# A nanobody against L-fucose mutarotase: mutations at the interface

The target was L-fucose mutarotase from jawed vertebrates (Gnathostomata), an enzyme that interconverts the two ring forms of L-fucose; the chain shown may be one domain of it. The binder was a nanobody (VHH). Residues are numbered sequentially along each chain, not by an antibody scheme.

Target sequence: MVVLKGIPALLSPELLYALARMGHGDTIVLADMNFPTSSICKCGPEEIRADGLGIPQLLEAVLKLLPLDTYVESPSPLEKIERFEFYQQAKKAFAIVATGETALYGNLILKKGVLAPEALF

Starting nanobody: EVQLVESGGGLVRAGGSLRLSCAASLRILRYLDYVVGWFRQDPGKEREFVAAINTKDGSTSYPDSVKGRFTISKDNARNAVYLQMNNLKPEDTAVYYCAVRLLIFRGPDEYDYWGQGTQVTVSS

This is the structural model for those sequences.
């Protein structure tokens, strides 16, 4: 468990809750302003609002708390994906974070991994 | 918290050399492709591009004013980016800033993170 001290202020309670509930292998999407977040979230993912935040700063904050899948068989989930395939993967996400990011094609999918025992407090 | 820290600045005589380093404590750089740039600025003047390295493919870029004298490089073992400045001239006197641009989000003229700067002074 990650302690609340050292929690970046831009991480909303809703986002923190989602990050904590995600299991190993669950994904979360950081979506730019043009992404159809509300429509896709009707299909299953939780919709989380982060309006007015950029993805780079939000991602840095999330990475302080969220371990990404780092074991040898699984490459990092921070990969560019064809638009069609991205939408298909987004429908399977645990949550989609709607941001104020203005970059075209700036959307990212993050896959939760595990912490190695040495990284636990 | 400070995310980019420059070091290696100081006072040097014309013709001398300095090596600046840029240390980044950004987690995002482990996962996204990025460019490290060096810029310099005198008070009251516009910030001037000095060097860039694309850490994905190793390509570098320099303006004519420093080409042949300055070299940007990345040391993967130390996870650091350096600006080697040789044959320094009084006009190279400035505050030098390192900056990071995330390729997925930004074009060549827009940097996402900036350091606080380090002073370089070249005396005659």
């Amino acid at each position: 468990m990650v302690v609340l001290k050292g929690i970046p202020a831009l991480l909303s309670p809703e986002l923190l809750y989602a990050l904590a509930r995600m299991g190993h292998g669950d994904t979360i999407v950081l979506a730019d302003m043009n992404f159809p977040t509300s429509s896709i979230c009707k299909c299953g993912p939780e919709e989380i609002r982060a309006d007015g935040l950029g993805i780079p700063q939000l991602l840095e904050a999330v990475l302080k708390l969220l371990p990404l899948d780092t074991y040898v068989e699984s490459p990092s989930p921070l990969e560019k994906i064809e638009r069609f395939e991205f939408y298909q993967q987004a429908k399977k996400a645990f949550a989609i974070v709607a941001t104020g990011e203005t970059a075209l094609y700036g959307n990212l999918i993050l896959k939760k991994g595990v912490l190695a025992p040495e990284a636990l407090f | 918290e400070v995310q980019l820290v420059e070091s290696g600045g100081g006072l040097v005589r014309a013709g001398g050399s300095l090596r600046l380093s840029c240390a980044a404590s950004l987690r995002i750089l482990r996962y996204l492709d990025y460019v490290v740039g060096w810029f310099r600025q005198d008070p009251g003047k516009e910030r001037e591009f000095v060097a860039a390295i694309n850490t994905k493919d190793g390509s570098t870029s320099y303006p004519d004013s420093v080409k042949g004298r300055f070299t940007i490089s990345k040391d993967n073992a130390r996870n650091a980016v350096y600006l080697q400045m040789n044959n320094l001239k009084p006009e190279d006197t400035a505050v030098y800033y390192c900056a990071v641009r995330l390729l997925i989000f930004r074009g060549p003229d827009e940097y996402d993170y900036w350091g606080q700067g380090t002073q370089v002074t070249v005396s005659s």

Structures and outcomes alike were computed; no binding measurement stands behind them.

## The site

The starting nanobody was modelled against a target helix carrying Ile55, Pro56, Leu59, Glu60, Leu63 and Lys64, and against nearby loops that include Leu68, Glu101, Ala103 and Gly106.

Two binder loops did the work. In CDR1, Leu26, Arg27 and Ile28 lay along the helix, while Tyr31 and Leu32 reached the target's Leu78. In CDR3, Phe105 sat among Ile55, Pro56, Glu101, Ala103, Gly106 and Leu108, with Leu102 and Tyr113 at Pro56, Ile104 at Lys80, and Arg106 paired with Glu101.

Each mutant below was built on the running best and compared with it. The starting nanobody was the first to hold that place.

## Arg27→Glu with Ile104→Tyr

Arg27, in CDR1, formed a salt bridge with the target's Glu60, bonded to it through its backbone, and lay against Leu63 and Lys64, the latter a like charge. Ile104, in CDR3, rested on the target's Lys80.

Our calculations indicated that the pair strongly disfavored complex formation with the target, so the running best stayed. The model gave no reliable placement for the mutant, and hence no new contacts. Glu27 would have brought a negative charge towards Glu60, a likely handicap, though the share of each mutation is unknown.

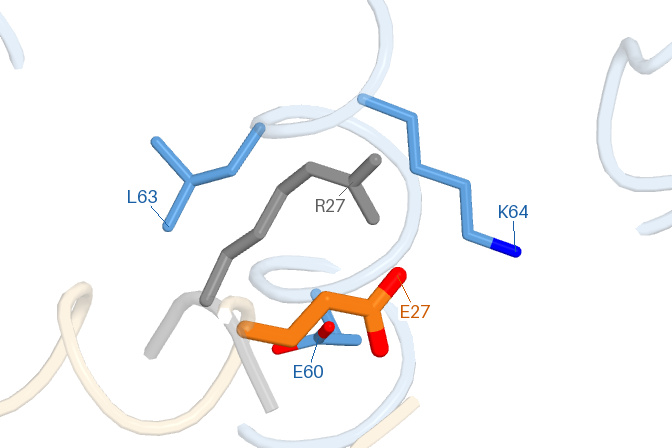
Arg27→Glu modelled onto the earlier design's pose, near target residues Glu60, Leu63 and Lys64; old side chain gray, new one orange, target residues blue. These views use one predicted model apiece and draw its polar contacts as dashes; the text goes by what most predictions agree on, which may be fewer bonds.

## Ile28→Phe

Ile28, in CDR1, nestled against the target's Pro56 and Leu59, and its backbone hydrogen-bonded to Glu60.

Against the target, the Ile28→Phe variant was predicted to perform far worse than the running best, which was kept. No trustworthy pose emerged. Both side chains are hydrophobic, so size is the likelier problem: the larger ring may not have fitted where isoleucine did.

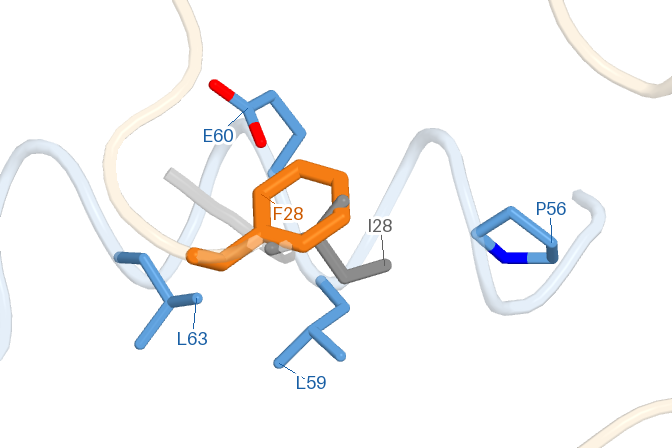
Ile28→Phe modelled onto the earlier design's pose, with target residues Pro56, Leu59, Glu60 and Leu63.

## Arg27→Trp with Arg106→Leu

Arg27 had the contacts described above, with Glu60, Leu63 and Lys64. Arg106, in CDR3, made a salt bridge with the target's Glu101.

The predicted grip of this variant on the target loosened greatly, and the running best was unchanged. Its interface could not be modelled with any certainty. Leu106 carries no charge to pair with Glu101, which may have contributed, but the bulky Trp27 arrived at the same time and the two effects cannot be separated.

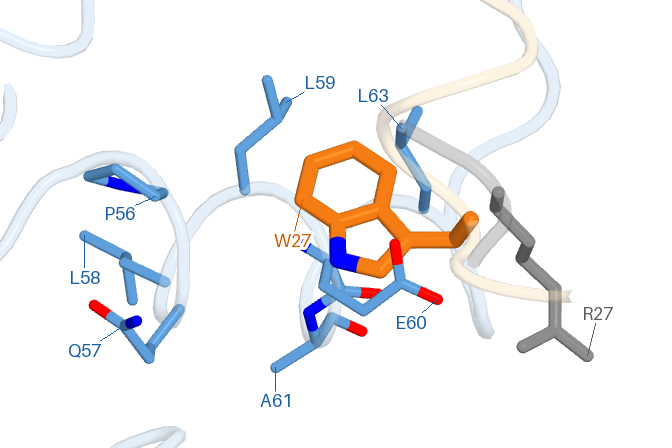
Arg27→Trp modelled onto the earlier design's pose, with target residues including Pro56, Leu59, Glu60 and Leu63.

## Leu26→Gln

Leu26, at the start of CDR1, leaned on the target's Glu60.

Curator note: with Gln26 in place, the binder was predicted to bind the target far worse, and the running best stood. The computed pose was too uncertain to read contacts from. Glutamine is polar where leucine is greasy, but one lost contact with Glu60 does not obviously account for so large a drop.

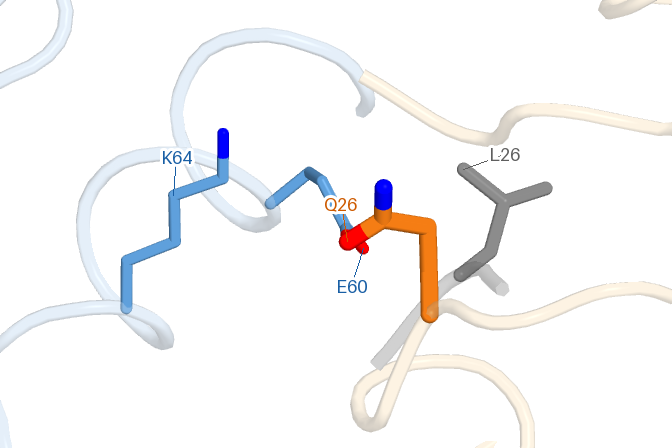
Leu26→Gln modelled onto the earlier design's pose, with target residues Glu60 and Lys64.

## Tyr113→Glu

Tyr113, late in CDR3, lay on the target's Pro56 and hydrogen-bonded to that residue's backbone.

The variant was predicted to bind about as strongly as the running best, which was therefore retained. Glu113 hydrogen-bonded to the target's Gln57 instead. Elsewhere, Ile28 moved from Pro56 to Glu60, Tyr31 exchanged Leu78 for packing and a backbone hydrogen bond at Tyr71, and Ile104 left Lys80. One polar contact had replaced another, which may be why little changed overall.

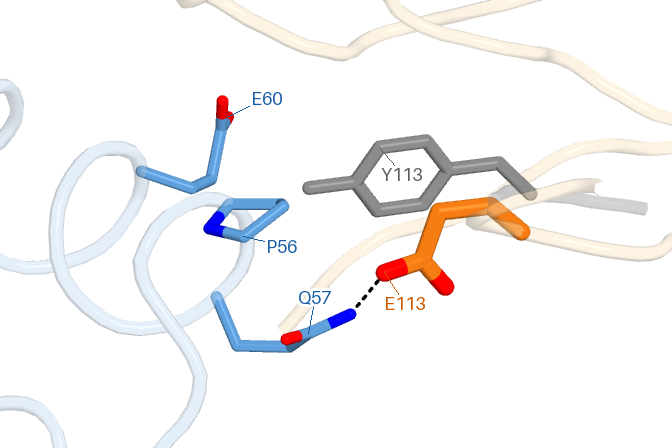
Tyr113→Glu, with target residues Pro56, Gln57 and Glu60.

## Leu26→Asp with Phe105→Ile

Leu26 rested on the target's Glu60. Phe105, in CDR3, filled the space among Ile55, Pro56, Glu101, Ala103, Gly106 and Leu108.

Our calculations indicated that this pair strongly disfavored complex formation, and the running best remained. No dependable placement was obtained. Asp26 would have put a second negative charge near Glu60, and Ile105 has no aromatic ring; either could have hurt, and the mutant does not show which did.

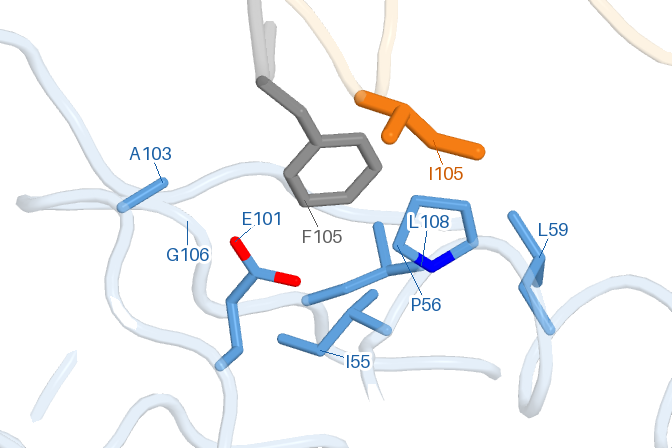
Phe105→Ile, with target residues Ile55, Pro56, Leu59, Glu101, Ala103, Gly106 and Leu108.

## Ile104→Ser

Ile104 sat against the target's Lys80, an oily side chain beside a charged one.

Against the target, the Ile104→Ser variant was predicted to perform better than the running best, and it took over that place. Ser104 hydrogen-bonded to the target's Glu73. Ile28 also gained contact with Glu60, and Tyr31 left Leu78 to pack against Tyr71 and bond to it through its backbone. A small polar residue probably suited this charged surface better than isoleucine.

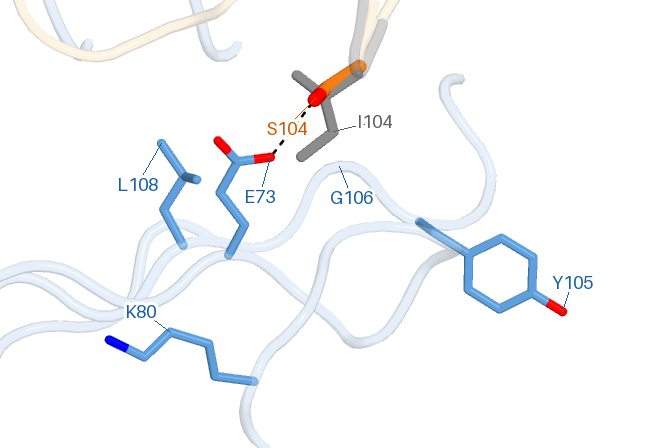
Ile104→Ser, with target residues Glu73, Lys80, Tyr105, Gly106 and Leu108.

## Phe105→Tyr

Phe105 now lay among the target's Ile55, Pro56, Glu101, Ala103 and Gly106.

The predicted grip of the Phe105→Tyr variant loosened, so the Ser104 design was carried forward. Tyr105 kept all of those neighbors and added a side-chain hydrogen bond to the backbone of Gly106. The losses came elsewhere: the binder's Glu1 gave up a salt bridge with Lys64, Leu26 left Glu60, and Arg27 exchanged its backbone bond to Glu60 for a side-chain bond to the backbone of Leu63. Those losses may have outweighed the local gain.

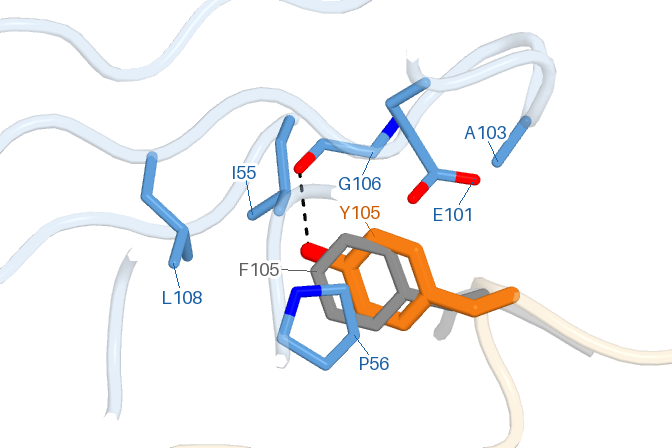
Phe105→Tyr, with target residues Ile55, Pro56, Glu101, Ala103, Gly106 and Leu108.

## Leu26→Lys with Asp33→Glu

Leu26 touched the target's Glu60. Asp33, also in CDR1, had no lasting contact with the target.

Curator note: with both mutations in place, the binder was predicted to bind the target far worse, and the running best held. Again the model offered no pose worth interpreting. Lys26 has the opposite charge to Glu60, so simple charge matching does not explain the result; the loss of a hydrophobic side chain at 26 might, but Asp33→Glu was not tested alone.

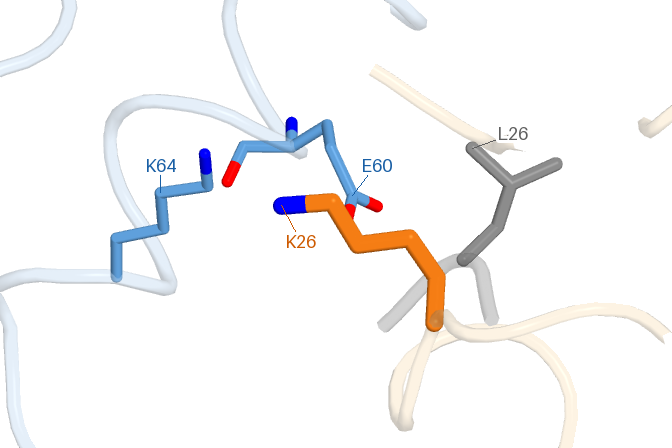
Leu26→Lys modelled onto the earlier design's pose, with target residues Glu60 and Lys64.

## Arg27→Leu with Phe105→Tyr

Arg27 held Glu60 by salt bridge and backbone bond, lay on Leu63, and sat close to the like-charged Lys64. Phe105 occupied its usual place between Pro56 and Gly106.

The variant was predicted to bind more strongly than the running best and replaced it. Leu27 kept the backbone bond to Glu60 and the packing on Glu60, Leu63 and Lys64, without the salt bridge. Tyr105 again bonded to the backbone of Gly106, while Ser104 lost its bond to Glu73. Since Phe105→Tyr alone had been predicted to weaken binding, Leu27 evidently helped in the company of Tyr105, perhaps by removing a positive charge from beside Lys64.

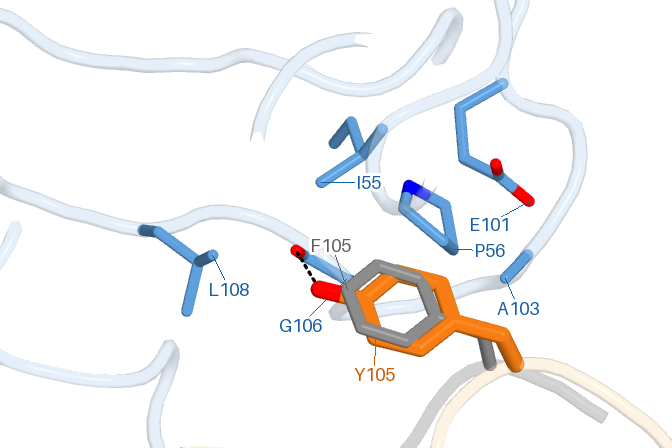
Phe105→Tyr in the double mutant, with target residues Ile55, Pro56, Glu101, Ala103, Gly106 and Leu108.

## Ser104→Arg with Tyr113→Phe

Ser104 now only grazed the target's Ala103, and Tyr113 made equally light contact with Pro56 and Gln57.

Our calculations indicated that this pair favored complex formation, and it became the running best. Arg104 lay along the target's Glu73, formed a salt bridge with it, and hydrogen-bonded to the backbones of Ser74 and Tyr105. Phe113 settled firmly on Pro56 and Gln57, and neighboring Asp112 gained contact with Pro56 and a backbone bond to Gln57. Arginine's charge plausibly suited Glu73, but the mutations were not separated.

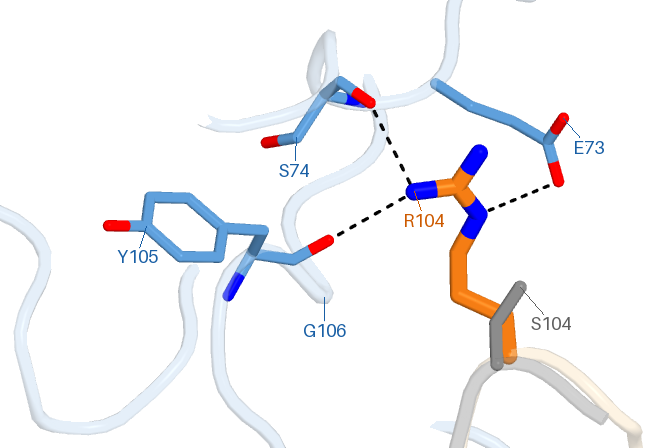
Ser104→Arg, with target residues Glu73, Ser74, Tyr105 and Gly106.

## Tyr31→Phe with Phe113→Val

Tyr31 lay on the target's Leu63, Leu68 and Tyr71, with a backbone bond to Tyr71. Phe113 covered Pro56 and Gln57.

Against the target, this variant was predicted to perform far worse than the running best, which was kept. Phe31 preserved every contact of Tyr31. Val113 had no lasting contact, and Asp112 lost its backbone bond to Gln57. Valine was probably too small to replace the ring, though a part played by the missing Tyr31 hydroxyl cannot be excluded.

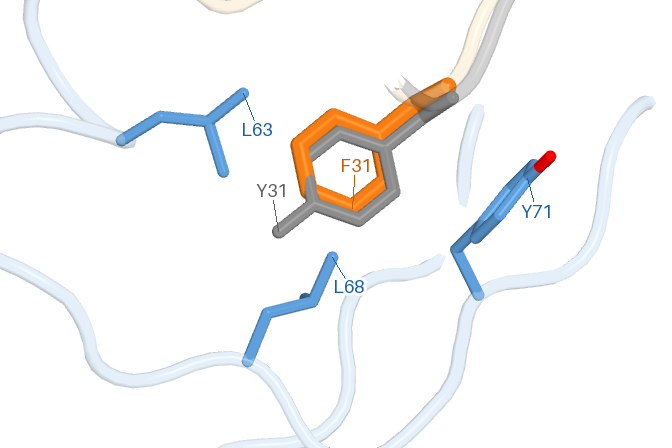
Tyr31→Phe, with target residues Leu63, Leu68 and Tyr71.

## Tyr105→Phe with Phe113→Tyr

Tyr105 combined broad packing around Pro56 with a side-chain bond to the backbone of Gly106. Phe113 lay on Pro56 and Gln57.

The predicted grip of this variant loosened, and the running best stayed in place. Phe105 kept the packing but lost the hydrogen bond, as it has no hydroxyl. Tyr113 made only light contact, and Asp112 lost both its touch on Pro56 and its bond to Gln57. Either change may have contributed.

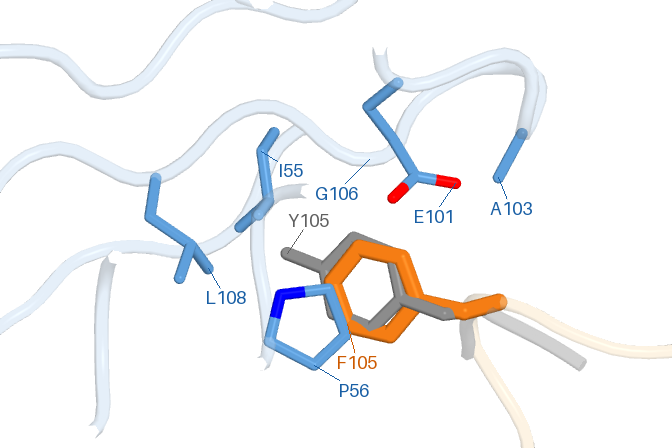
Tyr105→Phe, with target residues Ile55, Pro56, Glu101, Ala103, Gly106 and Leu108.

## Tyr105→Trp with Arg106→Lys

Tyr105 had the contacts just described, and Arg106 made its salt bridge with the target's Glu101.

Curator note: with these mutations in place, the binder was predicted to bind the target worse, so the running best was retained. Trp105 kept both the packing and the bond to the Gly106 backbone. Lys106 only brushed Glu101, with no salt bridge, and Leu102 lost Pro56. The weakened charge pairing is a likely cause, although Trp105 may also have disturbed its surroundings.

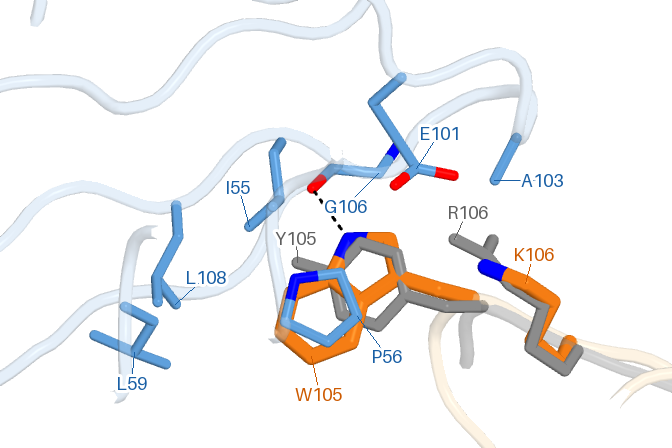
Tyr105→Trp and Arg106→Lys, with target residues Ile55, Pro56, Leu59, Glu101, Ala103, Gly106 and Leu108.

## Leu27→Val with Tyr105→Leu

Leu27 bonded to Glu60 through its backbone and lay on Leu63 and Lys64. Tyr105 filled its place between Pro56 and Gly106.

The variant was predicted to bind far less strongly than the running best, which was unchanged. Val27 kept its predecessor's contacts and also touched Glu60. Leu105, by contrast, held no lasting contact with the target. Ile28 lost Pro56, Tyr31 lost its packing on Tyr71, and Leu32 gained Tyr71. The missing aromatic ring at 105 is the likelier cause, though the mutations came together.

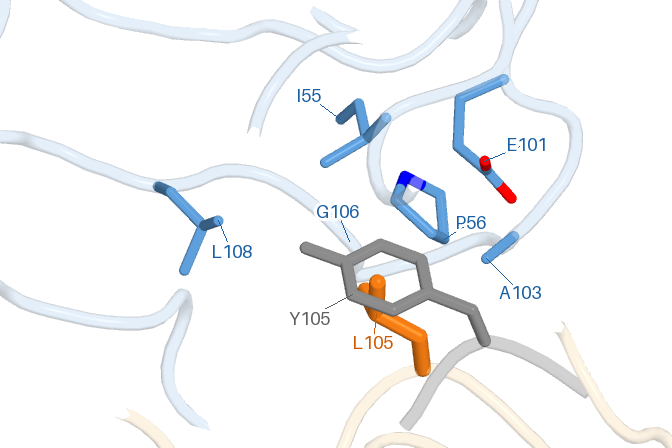
Tyr105→Leu, with target residues Ile55, Pro56, Glu101, Ala103, Gly106 and Leu108.

## Tyr31→Leu with Arg104→Pro

Tyr31 lay on Leu63, Leu68 and Tyr71 and bonded to Tyr71 through its backbone. Arg104 held Glu73 by salt bridge and reached the backbones of Ser74 and Tyr105.

Our calculations indicated that this pair strongly disfavored complex formation, and the running best stood. Leu31 kept Leu63 and Leu68 but lost both contacts with Tyr71. Pro104 still touched Glu73, without the salt bridge or hydrogen bonds. Proline has no charge to offer Glu73, a probable part of the loss, but the share of each mutation is unknown.

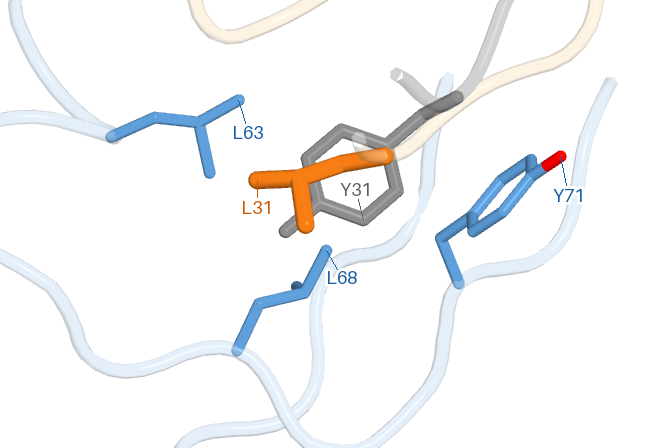
Tyr31→Leu, with target residues Leu63, Leu68 and Tyr71.

## The overall best

The best design was the Ser104→Arg, Tyr113→Phe mutant. Relative to the start it carried Arg27→Leu, Ile104→Arg, Phe105→Tyr and Tyr113→Phe, and it was predicted to bind far better.

Final nanobody: EVQLVESGGGLVRAGGSLRLSCAASLLILRYLDYVVGWFRQDPGKEREFVAAINTKDGSTSYPDSVKGRFTISKDNARNAVYLQMNNLKPEDTAVYYCAVRLLRYRGPDEYDFWGQGTQVTVSS

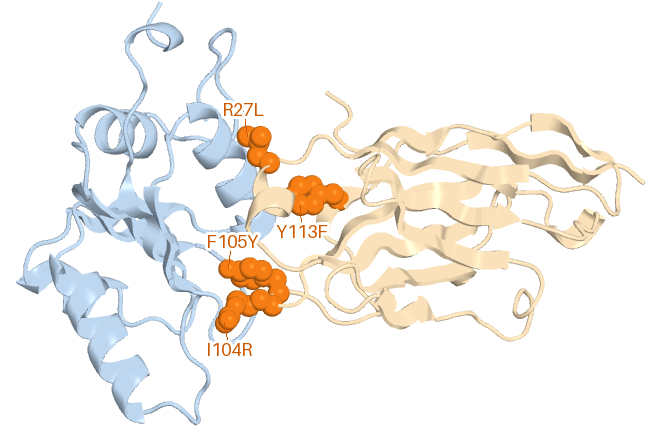
The whole final complex, target pale blue and binder pale orange, with the side chains that differ from the start as orange spheres.

## What this target wants from a binder

The predictions favored a greasy CDR1 along the target helix. Leucine at 26 was best left alone: glutamine was strongly disfavored by itself, and aspartate and lysine failed in pairs. Isoleucine at 28 suited Pro56 and Leu59, where phenylalanine did not. At 27, leucine did better than arginine once Tyr105 was present, and glutamate and tryptophan fell in strongly disfavored pairs. Tyr31 was worth keeping for its place at Leu63, Leu68 and Tyr71, though its replacements were only tried alongside other mutations.

In CDR3, position 105 called for an aromatic residue that fills the space around Pro56 and Gly106. Tyrosine served best beside Leu27, while isoleucine and leucine appeared only in strongly disfavored pairs. Position 104 faced Glu73 and favored polar or positive side chains: serine improved on isoleucine by itself, and arginine added a salt bridge. Arginine at 106 appeared to matter for pairing with Glu101, since leucine and lysine both lost that salt bridge in weaker pairs. Position 113 was more forgiving, with glutamate about equal to tyrosine at the start, but phenylalanine gave the fullest contact with Pro56 and Gln57 in the best design.

The things to avoid, on these predictions, were negative charge near Glu60, oversized rings at 28, and small or non-aromatic side chains at 105.